Mutating a minibinder against a Microbacteriaceae DNA-binding protein

The surface we are looking at belongs to a DNA-binding protein from Microbacteriaceae. It consists mainly of two loop regions, where hydrophobic side chains lie among arginines, and a neighbouring helix bearing glutamates. An 81-residue helical minibinder covers it.

The target sequence, possibly one domain of the protein: MTTAILDAVQVSPFLTEAQAASRLGVVPKTLRNWRSARTGPPALRLGRSVRYHIEGLDGWALEQTAA

The starting binder: DEEIEALLAGGPLSPENIAVYIRQYEREGYPELAQMLREVQRARSRRERRRVLRRYRRALRRSSPAIRGMARWHMRAIAAQ

Predicted starting complex, target first:
């Protein structure tokens, strides 16, 4: 068995709101407030829930720390 | 609803999931990502898909880090197929 098996299957990149909040070090309400203000990390409404693409989230966070 | 669950369960770029991604990116205001995936969907071979990915890597160079990150994730998933 090789690491190629791990490369062949990708886990979904979509974090829940709680997971995204934890990753950024904020509470979920902060993410909700940002969405209402049309700011914050990229969010996608997938079905009945809001999800955050992990690499979009990380990319957005880098913009905020552009020092 | 069932499409979204399949997508979240880790089917990143199957033919069915590509259509879902395209719709969701268009709906949420990411037309660059939707267009890239649409061109991948039209490609007839792995070689054509990889050519599309190389072109979009260059074309998205001036996009935000958020957009480039989302695109890069899809590009890796497509290239692995």
């Amino acid at each position: 068995m090789t690491t190629a098996i791990l490369d062949a299957v990708q886990v979904s990149p979509f974090l829940t709101e709680a997971q995204a909040a934890s990753r950024l070090g904020v509470v979920p309400k902060t993410l909700r407030n940002w969405r209402s203000a049309r700011t914050g990390p990229p969010a996608l409404r997938l079905g009945r829930s809001v999800r955050y693409h992990i690499e979009g989230l990380d990319g957005w966070a880098l913009e905020q720390t552009a020092a | 609803d069932e499409e979204i669950e399949a997508l979240l369960a880790g089917g990143p770029l199957s033919p069915e999931n590509i259509a879902v991604y395209i719709r969701q990116y268009e709906r949420e205001g990411y037309p660059e990502l939707a267009q890239m995936l649409r061109e991948v969907q039209r490609a007839r071979s792995r070689r054509e898909r990889r050519r599309v990915l190389r072109r979009y890597r260059r074309a998205l160079r001036r996009s935000s880090p958020a957009i480039r990150g989302m695109a890069r994730w899809h590009m890796r998933a497509i290239a692995a197929q």

Nothing here is measured: all structures and effects on binding are predicted by computation.

At the start, binder helices 1 and 2 lie against target F14, L44 and L46, while helix 5 covers target P42 and H53 and reaches the target helix. Each candidate is made from the running best and compared with it. Mutations are always in the binder, and residues across the interface are marked as the target's.

1. We begin with L8W in helix 1, where the leucine rests on target F14. The mutation is predicted to destabilize the complex. No reliable pose emerges, so contacts cannot tell us why.

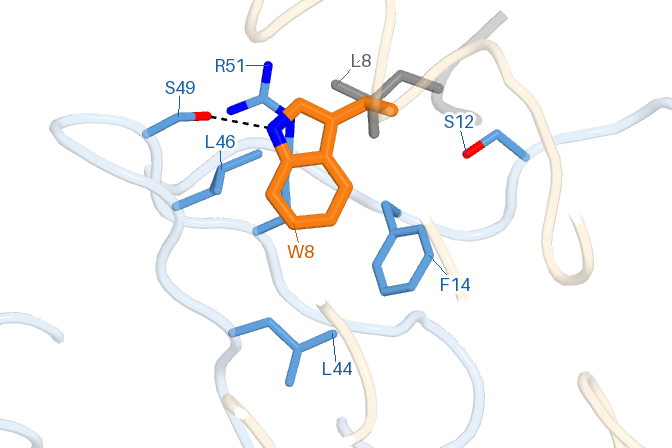
L8W near target S12, F14 and L46, with the old side chain gray, the new one orange and target residues blue. Each close-up shows one of several predicted models, with close polar atoms joined by dashes; the discussion ignores those that don't recur across predictions.

2. I4V+W73Q changes a helix 1 isoleucine touching target L46 and G47, and a helix 5 tryptophan lying against target P13, H53 and E55. Strong destabilization is predicted, and the binder cannot be placed with confidence. Losing the broad aromatic ring is a plausible cause, though the two mutations are not separated.

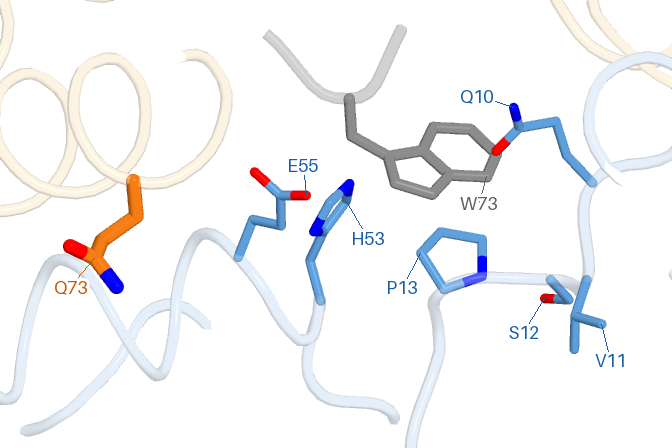
W73Q laid onto the earlier design's pose, near target P13, H53 and E55.

3. Q24E puts a negative charge in helix 2, where the glutamine touches target L46. It is predicted to stabilize the complex, and becomes the running best. E24 lies against target L44 and R45 and hydrogen-bonds to the R45 backbone. A carboxylate probably suits this spot because it can accept that bond beside a positive side chain. Elsewhere, binder S64 and A66 gain hydrogen bonds to target E63.

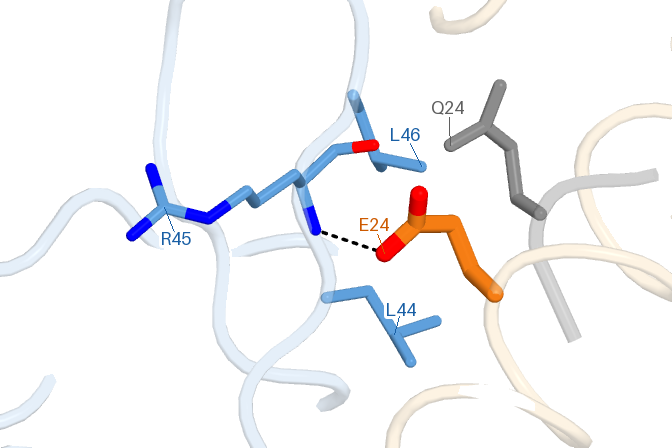
Q24E beside target L44, R45 and L46.

4. Y21F removes the hydroxyl from a helix 2 tyrosine that sits on target F14. The prediction is a less stable complex. F21 touches target L44 and L46 as well as F14, while binder M70 loses target G56. The wider hydrophobic contact does not explain the result; the hydroxyl may matter in some less visible way.

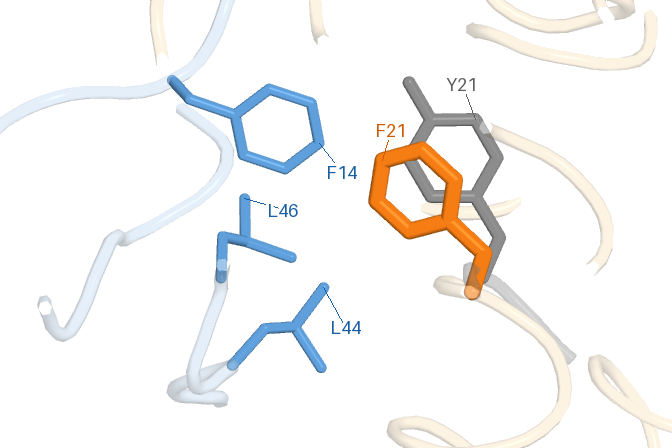
Y21F among target F14, L44 and L46.

5. In helix 5, P65A+M70L replaces a proline touching target G59 and E63 and a methionine touching target P42, H53 and G56. The pair is predicted to destabilize the complex greatly, leaving no trustworthy pose. Branched leucine may fit poorly where flexible methionine lies, or the start of the helix may need proline's rigidity.

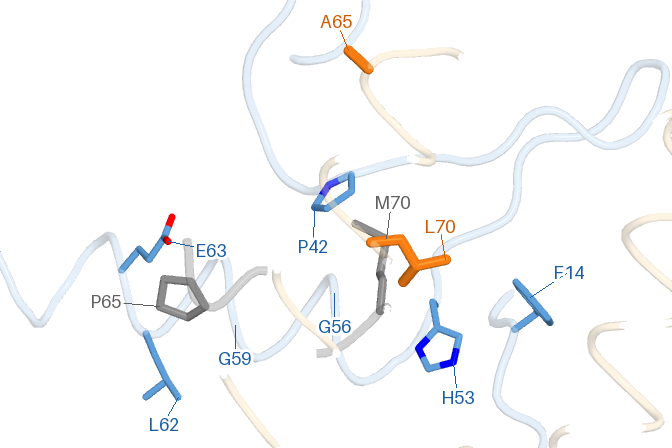
M70L and P65A with target P42, H53, G56, G59 and E63.

6. R76Y exchanges a helix 5 arginine that forms a salt bridge with target E55. A large predicted destabilization follows. The new pose is uncertain, but tyrosine cannot supply a positive charge, so the lost pairing is a likely contributor.

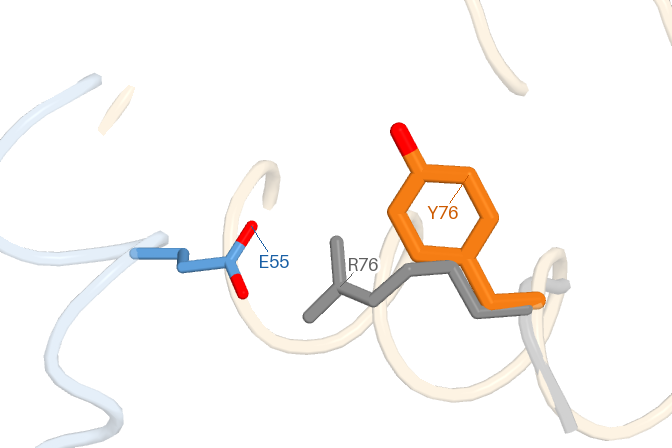
R76Y laid onto the earlier design's pose, beside target E55.

7. E3A+Y21M alters a helix 1 glutamate with no lasting target contact, along with the tyrosine on target F14. This candidate is predicted to destabilize the complex. A3 makes no steady contact either, M21 still reaches target F14, and binder M70 loses target G56. Methionine may be a poor substitute for the ring, although E3A could share responsibility.

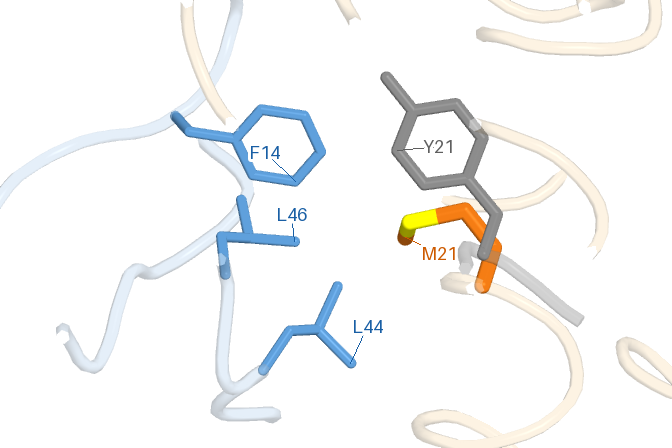
Y21M near target F14, L44 and L46.

8. Next is I4Q+V20L. The isoleucine lies on target L46 and G47, and the helix 2 valine just grazes target L46. Together they are predicted to stabilize the complex, and both join Q24E in the running best. Q4 hydrogen-bonds to target S49 and the backbone of target L46 and R48, while L20 settles against target L46. Binder L8 leaves target F14. The amide may satisfy exposed polar groups on the loop while the longer leucine fills a gap, but we cannot divide the credit.

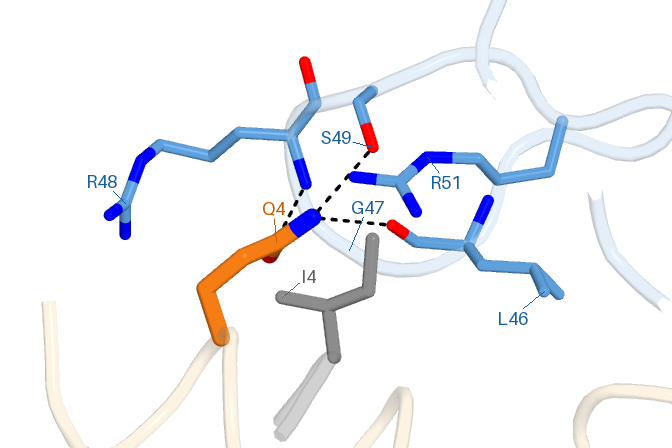
I4Q beside target L46, G47, R48 and S49.

9. L8W+R27Y+P65K spans three helices. L8 now touches target L46 and R51, with a backbone hydrogen bond to target S12; R27 lies against the like-charged target R45; and P65 meets target G59 and E63. The complex is predicted to be much less stable. W8 shifts to target Q10, V11 and S12, while Y27 and K65 keep their predecessors' partners. Binder Q4 loses its bond to target R48, and binder S64 its bond to target E63. Such losses may outweigh any relief of charge repulsion.

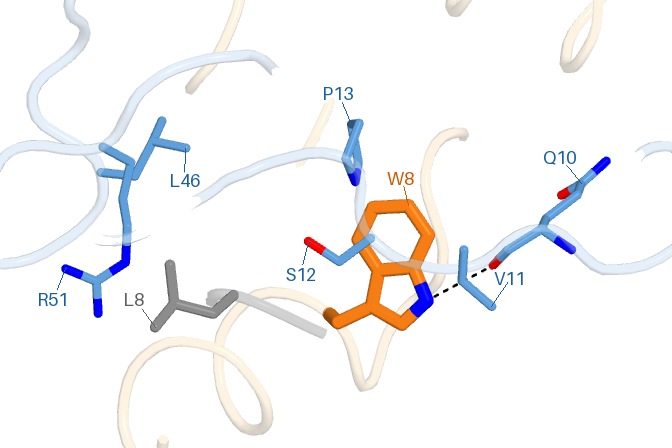
L8W with target Q10, V11, S12, L46 and R51.

10. Q4W+A66S replaces the glutamine bonded to the target loop and a helix 5 alanine nestled against target P42, G56 and W60. It is predicted to destabilize the complex sharply. S66 keeps the alanine's contacts. W4 spreads over target F14, L44, L46, S49 and R51 and bonds to the S49 backbone, while binder L8 loses target L46 and R51. The large ring may be displacing its own neighbour.

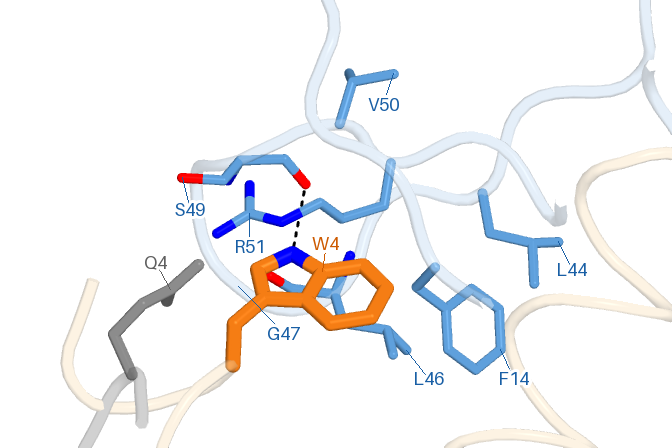
Q4W among target F14, L44, L46, S49 and R51.

11. Now Q4W comes alone, replacing the amide that bonds to target L46, R48 and S49. Predicted stability falls steeply, so A66S is not needed for such a loss. W4 covers the same patch and bonds to the backbone of target L46 and S49. Binder L8 again loses target L46 and R51, and binder E24 loses target L44. With these neighbours, tryptophan seems to cost more than it adds.

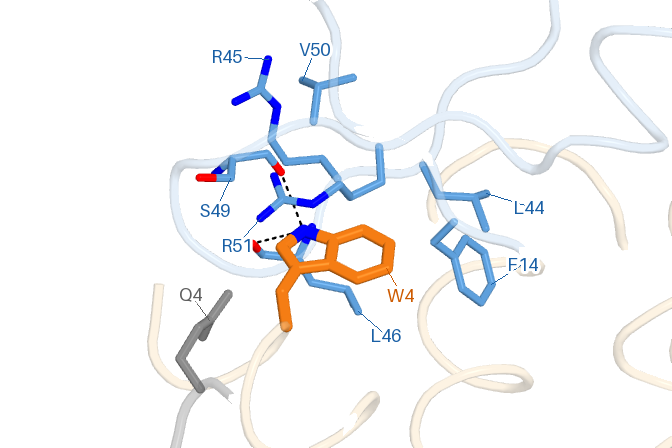
Q4W near target F14, L46, S49 and R51, with the old binder laid onto the new pose.

12. L8W+Y21F changes the leucine on target L46 and R51 and the tyrosine now touching target F14 and L46. The combination is predicted to destabilize the complex severely. W8 only brushes target S12 and F14, and F21 adds target L44. Binder Q4 loses its hydrogen bonds to the loop, which may account for much of the damage.

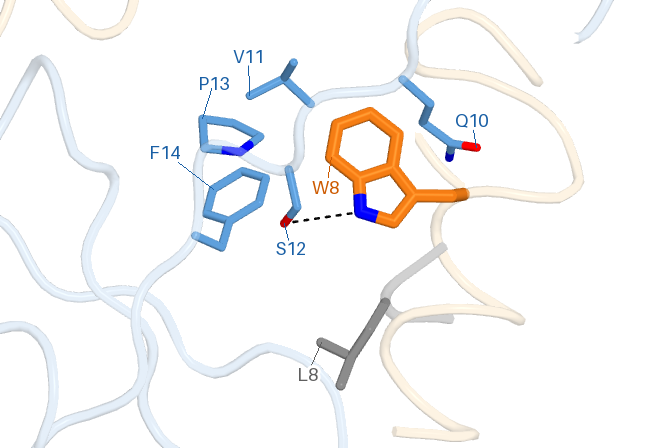
L8W near target S12, P13 and F14, with the old binder laid onto the new pose.

13. L20V+E24A+G69A shortens the leucine on target L46 and the glutamate bonded to target R45, and enlarges a helix 5 glycine that skims target H53, E55 and G56. We get a large predicted destabilization and a shifted pose. V20 loses steady contact, A24 scarcely reaches the target, and A69 meets target E55. Binder R27 and E28 take over bonding to the target R45 backbone, apparently without compensating. Any of the three mutations could contribute.

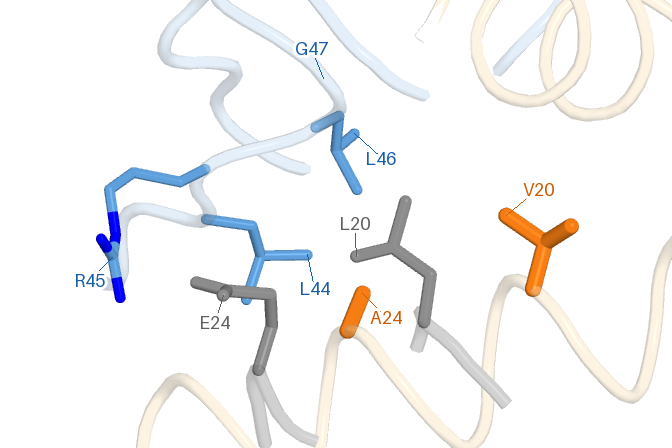
E24A and L20V beside target L44, R45, L46 and G47.

14. Q4W+Y21F replaces the loop-binding glutamine and the tyrosine against target F14 and L46. Here the modelled complex is far less stable. W4 covers its broad patch, F21 trades target L46 for L44, and binder L8 loses target L46 and R51. This resembles Q4W alone, suggesting that dropping the hydroxyl does not relieve the competition in helix 1.

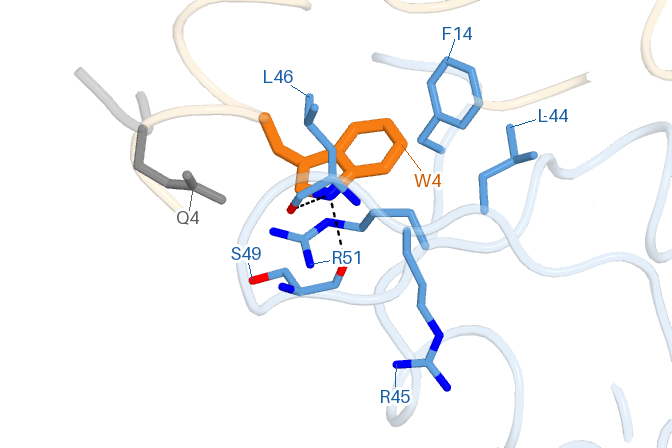
Q4W with target F14, L44, L46 and R51, the old binder laid onto the new pose.

15. Y21F is then made singly in the current running best, where the tyrosine touches target F14 and L46. It is predicted to destabilize the complex strongly. F21 adds target L44, but binder L8 moves from target L46 to F14, and binder Q4 loses its bonds to the target backbone. A small change in helix 2 seems able to unsettle helix 1.

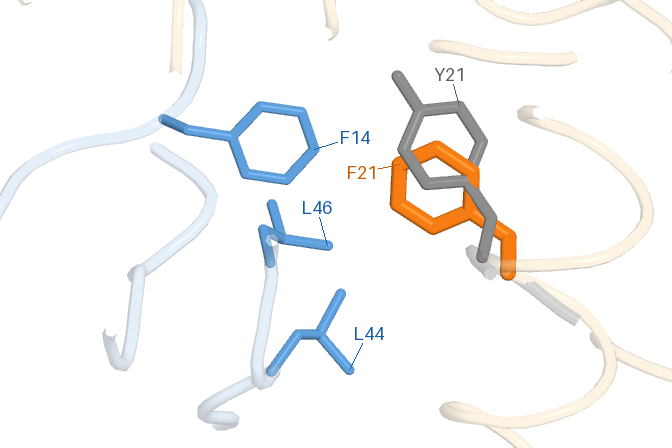
Y21F beside target F14, L44 and L46.

16. Q4W+L8W+N17M replaces the loop-binding glutamine, the leucine on target L46 and R51, and a helix 2 asparagine without steady target contact. This candidate is predicted to stabilize the complex, and all three mutations enter the running best. W4 lies on target F14, L46 and R51, and W8 on target S12, P13 and F14. Binder D1 gains a hydrogen bond to target S49, and binder E3 meets target R48. Each tryptophan is unfavorable alone in an earlier candidate, so they may work by sharing the surface around target F14. M17 makes no steady contact, but an indirect contribution cannot be excluded.

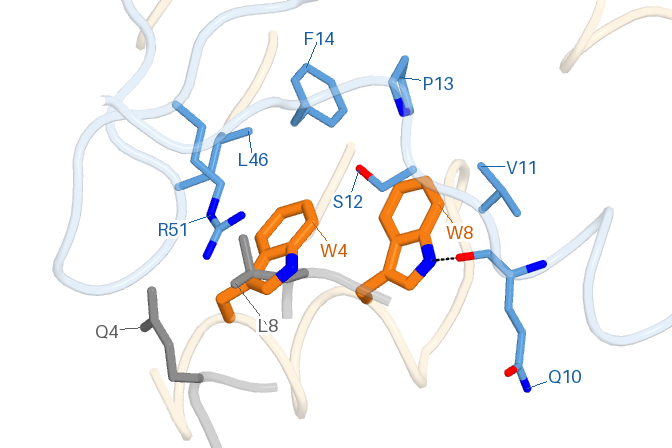
Q4W and L8W with target S12, P13, F14, L46 and R51.

17. E24A trims the glutamate that touches target L44 and R45 and bonds to the R45 backbone. The predicted result is heavy destabilization. A24 touches only target L46, and binder S64 loses its bond to target E63. This single mutation supports the idea that the carboxylate anchors helix 2.

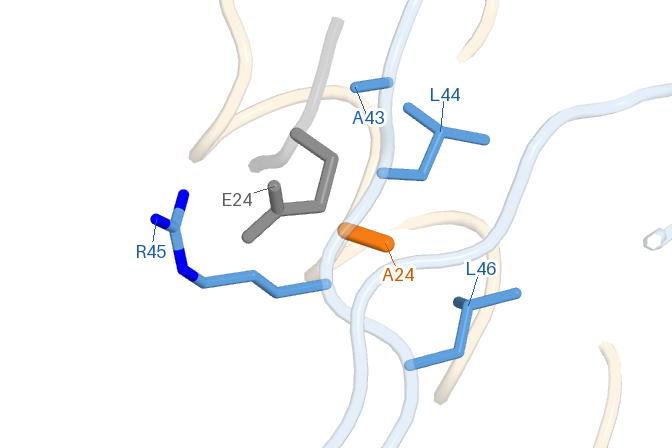
E24A near target A43, L44, R45 and L46.

18. Y30I changes a binder loop tyrosine resting on target P42. Predicted stability is essentially unchanged, and the running best keeps its tyrosine. I30 touches the same proline, suggesting that either hydrophobic shape can serve here.

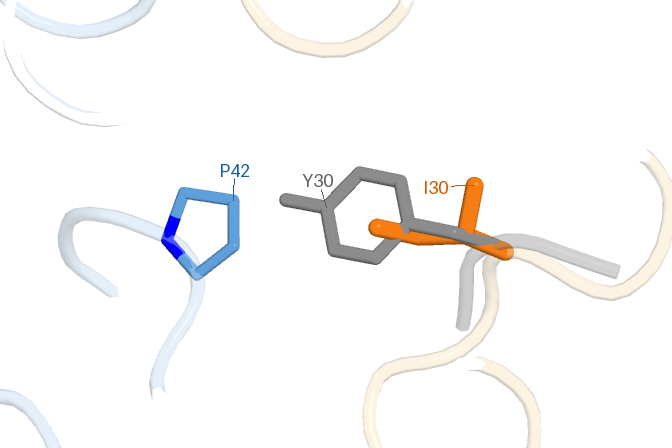
Y30I beside target P42.

19. L7A+Y21H+R76W changes a helix 1 leucine grazing target L46 and G47, the tyrosine on target F14, and an arginine now only just reaching target E55. It is predicted to destabilize the complex greatly. A7 skims target L46, H21 stays on target F14, and W76 finds no steady partner. A more polar ring at 21 or the lost charge at 76 could matter, but the contacts do not single out a cause.

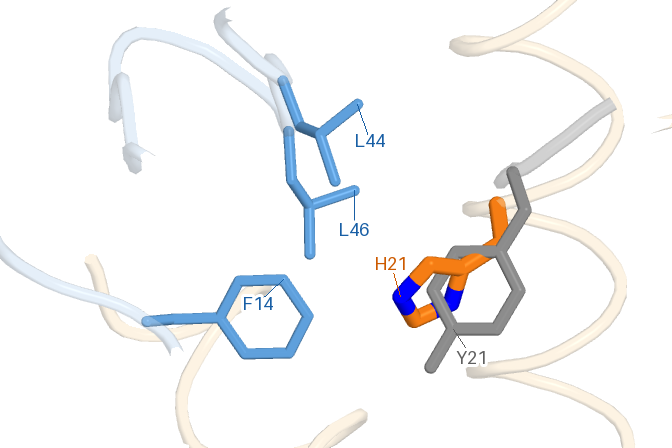
Y21H near target F14, L44 and L46.

The best design overall is candidate 16, which carries I4W+L8W+N17M+V20L+Q24E relative to the start. It is predicted to form a far more stable complex than the starting binder, and its interface is modelled with confidence.

Its sequence: DEEWEALWAGGPLSPEMIALYIREYEREGYPELAQMLREVQRARSRRERRRVLRRYRRALRRSSPAIRGMARWHMRAIAAQ

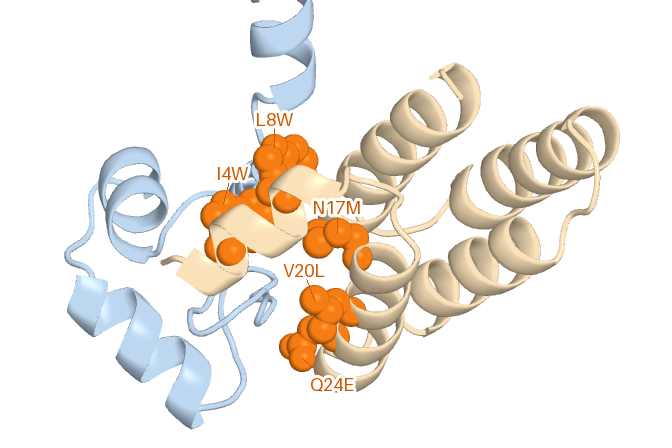
The whole final complex, with the target pale blue, the binder pale orange and side chains that differ from the start as orange spheres.

So what does this target want? Around target F14 and L46, the predictions favor hydrophobic side chains that fit together: binder W4 and W8, introduced alongside M17, with tyrosine retained at 21. When position 8 is leucine, a hydrogen-bonding glutamine at 4 is much preferred to tryptophan. At binder position 24, they favor a glutamate that can reach the backbone of target R45. Position 30 accepts either tyrosine or isoleucine.

Along helix 5, the predictions favor keeping compact P65 and A66 against the target helix, M70 and W73 around target H53, and arginines at 72 and 76 near target E55. Of these, only R76 is tested alone, and R72 is never mutated.

They argue against shrinking binder E24 to alanine, stripping the hydroxyl from Y21, making position 76 aromatic, or adding a lone tryptophan at 4 or 8. A side chain that touches more of this target can still lower predicted stability, so judge it also by what its neighbours lose.